Scientist: How does a small helical binder fit a site that mixes aromatic side chains, exposed loop backbone and charges of both signs? The target is an esterase from Sharpea, and the binder is a 65-residue minibinder.

Target sequence: METIKNRQCFIHGKKQAKYLLIQPIDEHDLDAMEEEIETINKTTSDYLLVGILVNDWQRELSPWYMPALFGNEDFQGGADVFYQEVKEVVEEIKVLYDMHDAHVIIGGYSLAGLFALYAGYQDAYDGIVGASPSVWFKDFLSYTQTHPIKTQYVYLSLGDKEEKARNKTMASVGDCLRTYEAYLREHTHCILEMNPGNHFKDTGIRVGKGFSWIIKSLDHA

Starting binder: MPDFEDLVKQAKSAFYVMVKFFGFDVDKDKVFERIKEAFKGVDSDDEDKVAFLVEDILKENIKEE

The two are predicted to dock like this:
Amino acid sequence: METIKNRQCFIHGKKQAKYLLIQPIDEHDLDAMEEEIETINKTTSDYLLVGILVNDWQRELSPWYMPALFGNEDFQGGADVFYQEVKEVVEEIKVLYDMHDAHVIIGGYSLAGLFALYAGYQDAYDGIVGASPSVWFKDFLSYTQTHPIKTQYVYLSLGDKEEKARNKTMASVGDCLRTYEAYLREHTHCILEMNPGNHFKDTGIRVGKGFSWIIKSLDHA
Amino acid sequence: MPDFEDLVKQAKSAFYVMVKFFGFDVDKDKVFERIKEAFKGVDSDDEDKVAFLVEDILKENIKEE
């Protein structure tokens, strides 16, 4: 872990790489990130992966306030503040690793996938990865229908058992994501990939497949 | 009988995703040890059953306000 602009970061890859991959993480994602890295390496080694450690998942990754749905912690709606910190980290990384010309891709899993999608409405990026993203988040779809996305390559995925979740809100995720993907196809280069399993399976591989798809798409653009 | 180490790996993934994504305020180390104990008797590696057990244990162990 290295400290960049007051955030702890996991950094993997090479200086002067063509692709800068940004992902919100916690310390328990590092095992999954080994599989993520192996997955991306099947496509390219010409990248720098920067995992930015999140201190408060429910606050820093949620776009606005929402009461708790599953456990006992509300979503505090702090994503705008965290996003400014992410931008500071990205700019410092570009200096430290000589990557001013790199393609910047933001991605994440679950609530971090929602955050990555939200970031694509704030500023232009070369790609966004939303793997099993929390697009059931209250009013997110309404927000996306009234605000233009600024990113032209969007990867979406979902586990094929996720719609069978016992929680009603989680079970609605497939309908939410299909609605969102249909809208995005009118405005972006977007796909929705279905993966085998529930929300908790292969999380690192699923994110890695998303980064790989964006990279391949950019290479053919 | 599924391999215990594989069950624990699967449960660990579900546990940390649920804690951060679902917003469970728990003592992570103590609750994960309880999860490992609960999985010693589990005879299925069905991913939904694994996730169900992890979620139920989390709900039982939310810190009081």
């Amino acid at each position: 872990m290295e400290t960049i602009k007051n955030r702890q970061c996991f950094i993997h890859g090479k200086k002067q790489a063509k692709y800068l991959l940004i992902q919100p993480i916690d310390e328990h994602d590092l095992d999954a990130m080994e599989e993520e890295i192996e997955t991306i390496n099947k496509t390219t080694s010409d990248y720098l992966l920067v995992g930015i450690l999140v201190n408060d998942w429910q606050r820093e990754l949620s776009p606005w306030y929402m009461p708790a749905l599953f456990g006992n912690e509300d979503f505090q709606g702090g994503a705008d503040v965290f996003y400014q910190e992410v931008k500071e980290v990205v700019e410092e990384i570009k200096v430290l690793y000589d990557m001013h010309d790199a393609h910047v891709i933001i991605g994440g899993y679950s609530l971090a996938g929602l955050f990555a999608l939200y970031a694509g409405y704030q500023d232009a990026y070369d790609g966004i990865v939303g793997a099993s993203p929390s697009v059931w988040f209250k009013d997110f779809l309404s927000y996306t229908q009234t605000h233009p996305i600024k990113t032209q390559y969007v990867y979406l995925s979902l586990g094929d058992k996720e719609e069978k979740a016992r929680n009603k809100t989680m079970a609605s995720v497939g309908d939410c994501l299909r609605t969102y993907e249909a809208y995005l196809r009118e405005h972006t280069h977007c796909i929705l990939e279905m993966n085998p399993g529930n929300h908790f399976k292969d999380t690192g591989i699923r994110v890695g497949k998303g980064f790989s798809w964006i990279i391949k798409s950019l290479d053919h653009a | 009988m599924p391999d215990f180490e594989d069950l624990v790996k699967q449960a660990k993934s579900a546990f940390y995703v649920m804690v951060k994504f679902f917003g469970f305020d728990v003592d992570k180390d103590k609750v994960f040890e309880r999860i490992k104990e609960a999985f010693k008797g589990v005879d299925s590696d069905d991913e939904d059953k694994v996730a169900f057990l992890v979620e139920d244990i989390l709900k039982e162990n939310i810190k009081e306000e």

Colleague: The binder's first helix lies against target His28 and Phe200, the following loop pairs with the target backbone from Gly71 to Glu73, and the third helix meets target Lys161 and Arg166. All structures and outcomes here are computed predictions, unconfirmed by experiment.

Scientist: The first step combines Glu47Asp and Phe52Glu in the third helix. Glu47 forms a salt bridge with target Lys161 and touches Gly197 and Asn198, while Phe52 rests against target Arg166. Is this likely to hurt the interaction?

Colleague: No, predicted binding stays about the same, so the start remains the working design. Asp47 loses target Gly197 but keeps the salt bridge, and Glu52 still touches target Arg166, which may be enough.

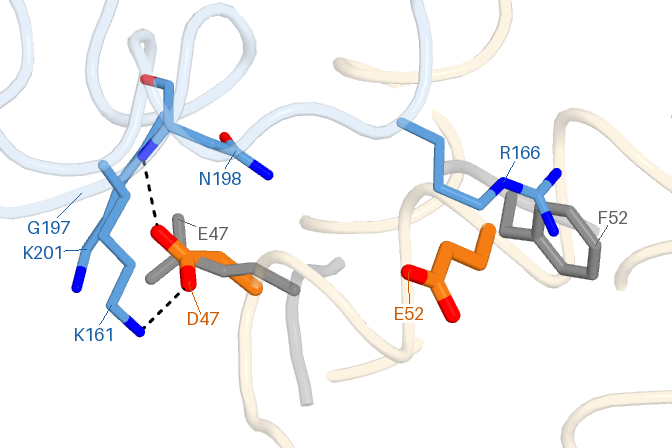
Glu47Asp and Phe52Glu near target Lys161, Arg166 and Asn198, with old side chains gray, new ones orange and target residues blue. These views use one predicted model apiece and draw its polar contacts as dashes; some don't hold up in repeat predictions, and the text doesn't count them.

Scientist: Binder loop residue Asp25 sits against target Glu73, and its backbone hydrogen-bonds to target Asn72. Does Asp25Lys undermine what the working design does well?

Colleague: No, it is predicted to build on it, and is carried forward. Lys25 keeps the backbone bond and forms no salt bridge, so the gain probably comes from removing repulsion between two acids.

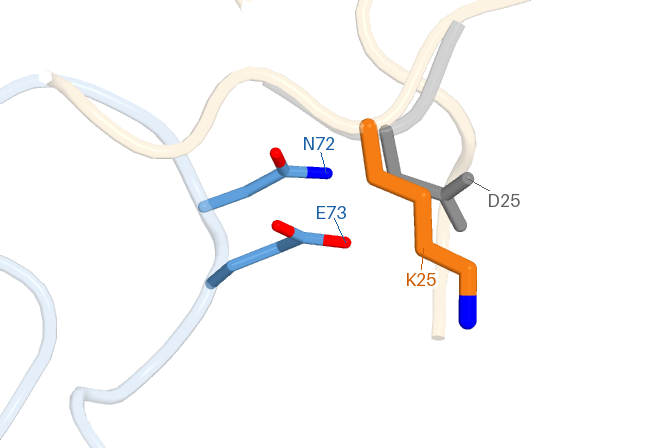
Asp25Lys beside target Asn72 and Glu73.

Scientist: First-helix Tyr16 hydrogen-bonds to target His28, and third-helix Lys59 grazes target Phe70. Is Tyr16Ser with Lys59Ile beneficial, detrimental or neutral?

Colleague: Detrimental, in the prediction. Ile59 settles against target Phe70, while Ser16 touches target His28 without the hydrogen bond. Serine may be too short to place its hydroxyl there, though either substitution could be responsible.

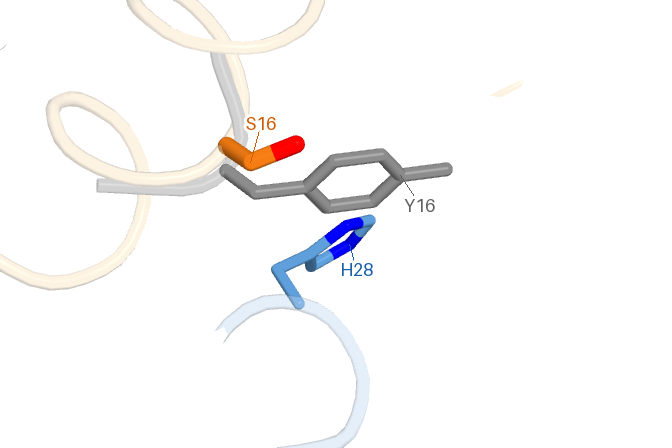
Tyr16Ser beside target His28.

Scientist: Phe22, ending the first helix, nestles among target Phe70, Met170, His199 and Phe200. Third-helix Ile62 touches target Asn72. Can I order Phe22Met with Ile62Asp without worrying about losing binding?

Colleague: No, binding is predicted to drop. Asp62 gains hydrogen bonds to target Asn72, but binder Lys25 loses its own, and Met22 no longer reaches target His199 or Phe200. Losing the ring's broad surface may contribute.

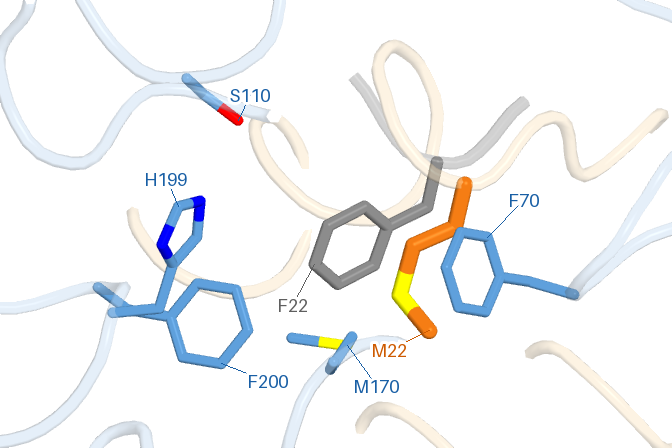
Phe22Met among target Phe70, Met170, His199 and Phe200.

Scientist: Tyr16Thr and Phe52Trp replace the partners of target His28 and Arg166, respectively. Are they expected to increase affinity?

Colleague: No, a large decrease is expected. Both keep touching their partners, but the hydrogen bond to target His28 disappears again. That loss, tryptophan's bulk or both could explain it.

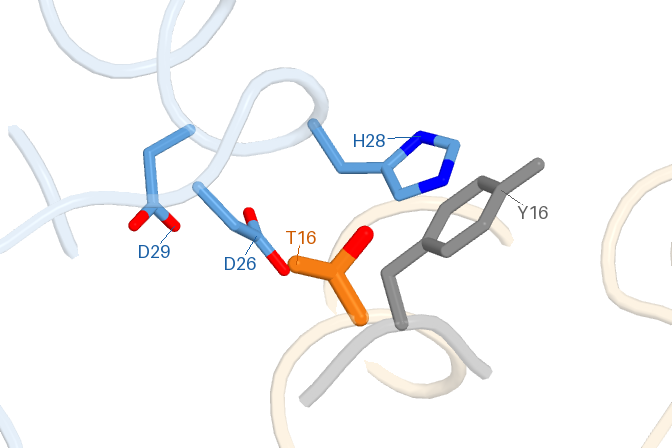
Tyr16Thr near target Asp26, His28 and Asp29.

Scientist: Phe22Gln replaces the ring among the target's aromatics, and Lys25Asp reverts the loop residue bonded to target Asn72. Is this step likely to hurt?

Colleague: Yes, the modelled interaction weakens. Gln22 keeps target Phe70 and a backbone bond to Gly71, but loses Met170, His199 and Phe200. Asp25 again puts an acid beside target Glu73, which could account for the decline by itself.

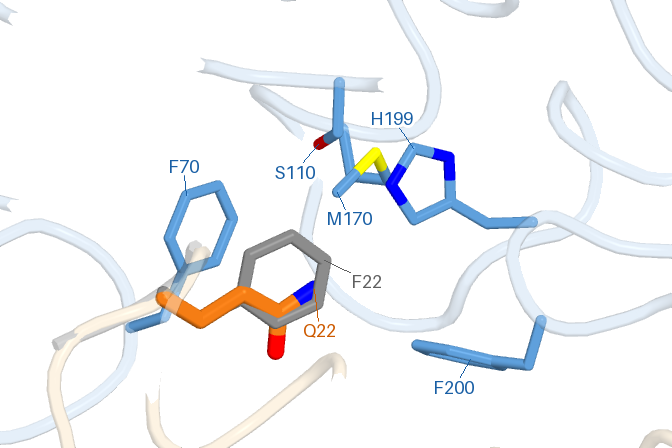
Phe22Gln among target Phe70, Met170, His199 and Phe200.

Scientist: Binder loop residue Asp46 only brushes target Lys161, and third-helix Lys63 has no consistent target contact. Does Asp46Tyr with Lys63Tyr undermine the working design?

Colleague: Yes, severely, according to the prediction. The binder cannot be placed reliably on the target, so contacts offer no explanation.

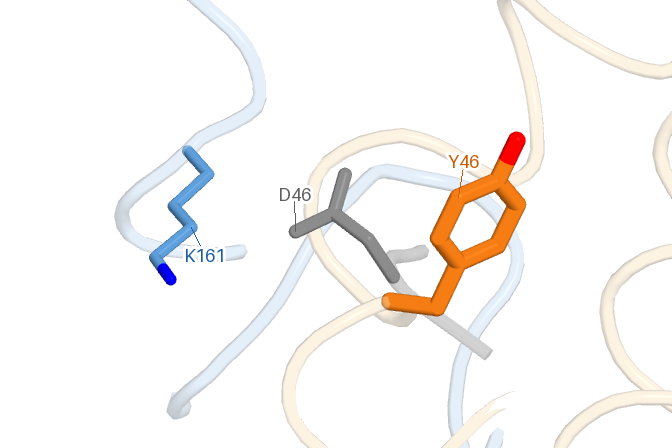
Asp46Tyr near target Lys161.

Scientist: Loop residue Phe24 lies against target Phe70 and Gly71, and third-helix Ala51 against target Phe200. Choose a label for Phe24Met with Ala51Arg: beneficial, detrimental or neutral.

Colleague: Detrimental, by a large predicted margin. Arg51 still touches target Phe200, but Met24 loses target Gly71, and binder Phe22 loses its backbone bond there. Crowding by arginine and a loosened loop are both plausible.

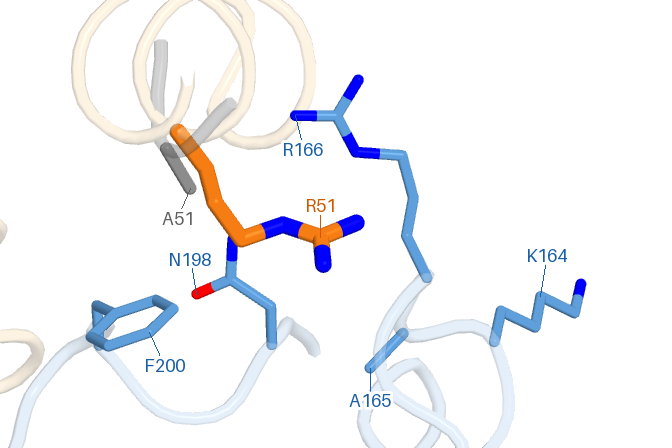
Ala51Arg near target Arg166, Asn198 and Phe200.

Scientist: First-helix Ala14 also touches target Phe200. Can I order Ala14Arg without risking binding?

Colleague: No, predicted binding falls sharply. Arg14 keeps that contact, but binder Phe21 shifts away from target Trp57 and Ser110, and binder Phe22 loses target His199. A long, charged side chain probably fits this nonpolar spot poorly.

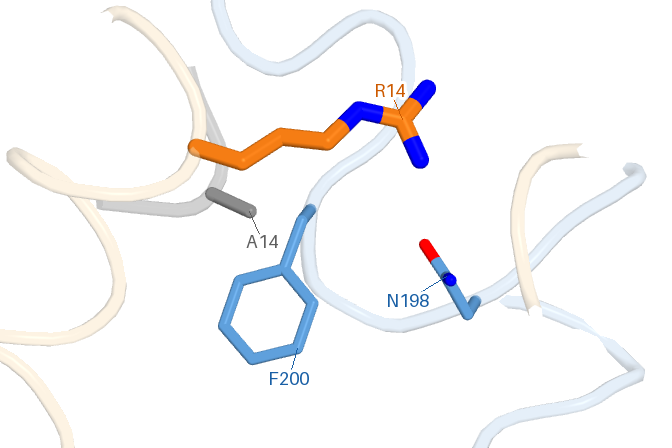
Ala14Arg beside target Asn198 and Phe200.

Scientist: Third-helix Glu55 forms a salt bridge with target Arg166. Is Glu55Asp expected to raise affinity?

Colleague: No, a large decrease is expected, although the bridge survives. Binder Phe21 loses target Trp57, and binder Phe22 loses target His199. Perhaps the shorter acid keeps its partner only by pulling the binder out of position.

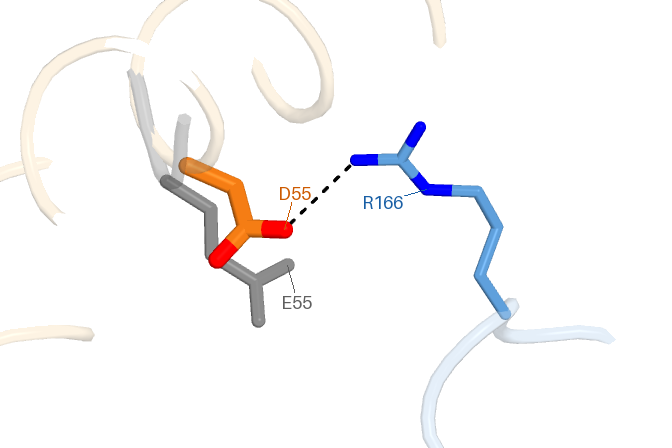
Glu55Asp beside target Arg166.

Scientist: In the first helix, Ala14 meets target Phe200, while Phe21 contacts target Trp57, Tyr109, Ser110 and Leu111. Is Ala14Val with Phe21Leu likely to hurt?

Colleague: No, it is predicted to help, and both join the working design. Val14 stays against target Phe200, and Leu21 now meets target Met170, His199 and Phe200. Binder Phe22 trades target His199 and Phe200 for backbone bonds to Leu69 and Phe70. Nonpolar fit may improve, but this step cannot divide the credit.

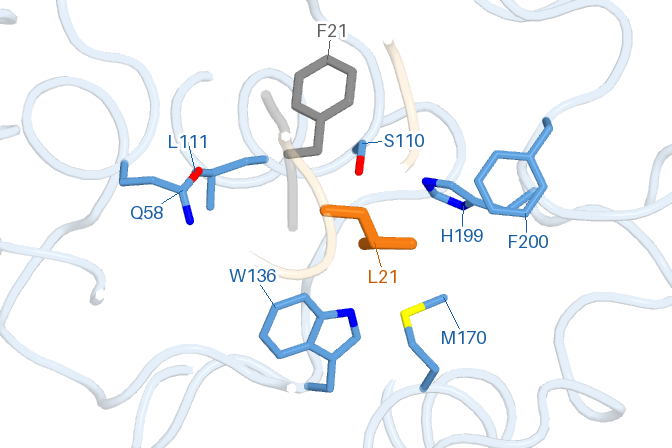
Phe21Leu among target Ser110, Leu111, Met170, His199 and Phe200.

Scientist: Val14Ala alone trims the side chain resting on target Phe200. Does that undermine the working design?

Colleague: Yes, predicted binding weakens, so valine stays. Ala14 still touches target Phe200, but binder Leu21 no longer does. Valine seems to fill space that alanine leaves open, without arginine's length or charge.

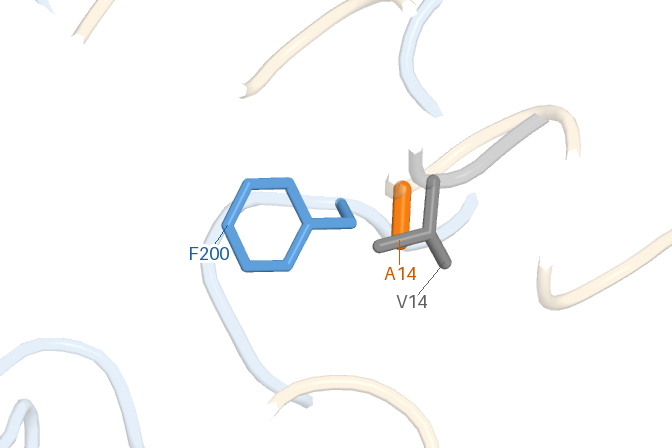
Val14Ala beside target Phe200.

Scientist: Leu21 contacts target Met170, His199 and Phe200, while third-helix Asn61 has no regular target partner. Is Leu21Ser with Asn61Ala beneficial, detrimental or neutral?

Colleague: Beneficial, as modelled, and both are kept. Ser21 hydrogen-bonds to target Ser110 and His199, while binder Phe22 gives up its new backbone bonds and contacts target Trp136, His199 and Phe200. Serine plausibly satisfies polar groups while leaving room for the ring. Ala61 still lacks a target partner, but might stabilize its helix.

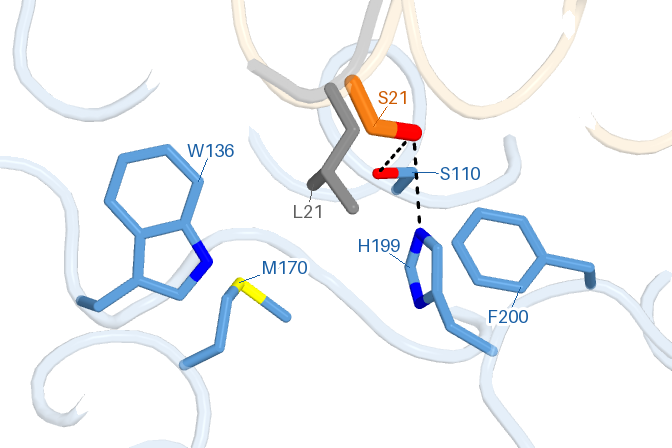
Leu21Ser near target Ser110, Trp136 and His199.

Scientist: Phe22 now touches target Phe70, Trp136, Met170, His199 and Phe200, and Glu55 still pairs with target Arg166. Can I order Phe22Ile with Glu55Asp without losing binding?

Colleague: No, a steep drop is predicted. Of those ring contacts, Ile22 keeps only target Phe70, and binder Ser21 loses its bond to target Ser110. Asp55 retains the salt bridge but was already costly alone, so isoleucine's share is uncertain.

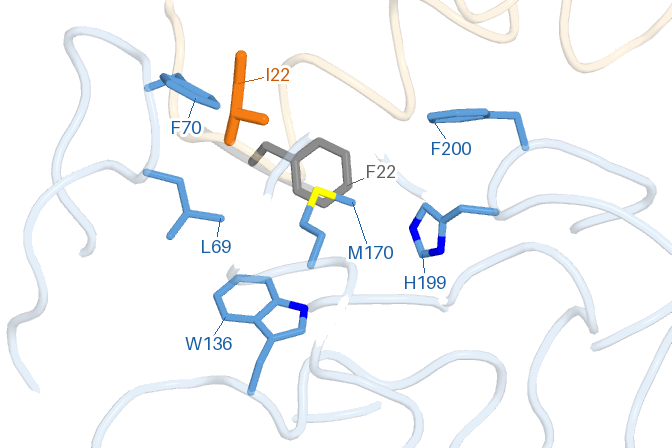
Phe22Ile among target Phe70, Trp136, Met170, His199 and Phe200.

Scientist: First-helix Met18 touches target Phe200, beside the cluster that holds binder Phe22. Is Met18Phe with Phe22Gln expected to increase affinity?

Colleague: No, little change is expected, and the working design stands. Phe18 spans target Phe70, Met170 and Phe200, while Gln22 hydrogen-bonds to target Asn167. The new ring may compensate for the one removed a helical turn away.

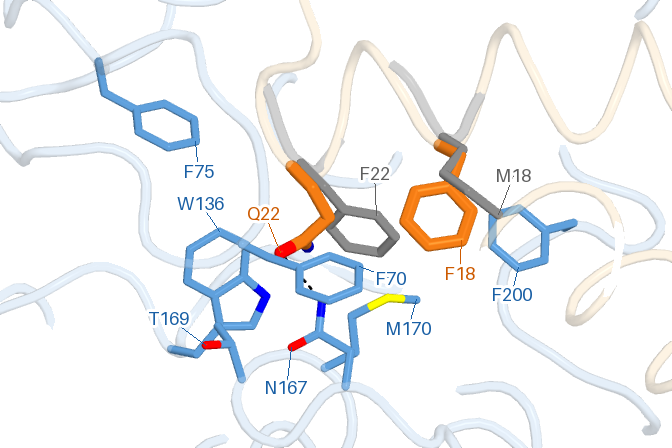
Met18Phe and Phe22Gln near target Phe70, Asn167, Met170 and Phe200.

Scientist: Glu47 now pairs with target Lys161 and Lys201, and Phe52 still lies against target Arg166. Is Glu47Asp with Phe52Glu likely to hurt in this setting?

Colleague: No, predicted binding holds about level, and neither is adopted. Asp47 loses target Lys161 but keeps Lys201 and a bond to Asn198, while Glu52 stays against target Arg166. The neighboring lysines may accommodate either acid.

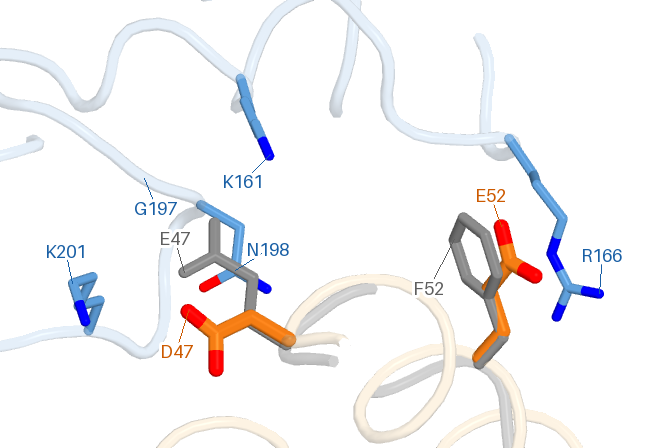
Glu47Asp and Phe52Glu near target Lys161, Arg166, Asn198 and Lys201.

Scientist: Which design ranks best overall?

Colleague: The one carrying Ala14Val, Phe21Ser, Asp25Lys and Asn61Ala. It has a confidently modelled interface and is predicted to bind far better than the start.

Final binder: MPDFEDLVKQAKSVFYVMVKSFGFKVDKDKVFERIKEAFKGVDSDDEDKVAFLVEDILKEAIKEE

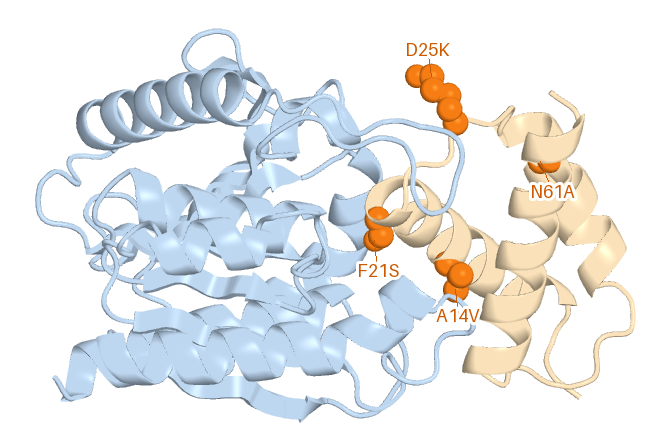
The final complex, with the target pale blue, the binder pale orange and side chains that differ from the start as orange spheres.

Scientist: What does this target want from a binder?

Colleague: The predictions favor a nonpolar patch around target Phe200, made from binder Val14, Val17, Met18 and Ala51. They favor a phenylalanine reaching target Phe70 and Met170, from binder position 22 or possibly 18, and a small hydroxyl at 21 for target Ser110 and His199, though these readings rest on paired substitutions.

Around that core, the favored design bonds its loop backbone to target Gly71 through Glu73 and rests Tyr16 on target His28. Its charges complement the site: Lys20 meets target Asp26 and Asp29, an acid at 47 meets the target lysines, and Glu55 reaches target Arg166.

The predictions argue against arginine at binder position 14, aspartate at 25 and shortening Glu55. Less certainly, because other substitutions came along, they also disfavor arginine at 51, small side chains at 16 and removing the ring at 22 without supplying another nearby.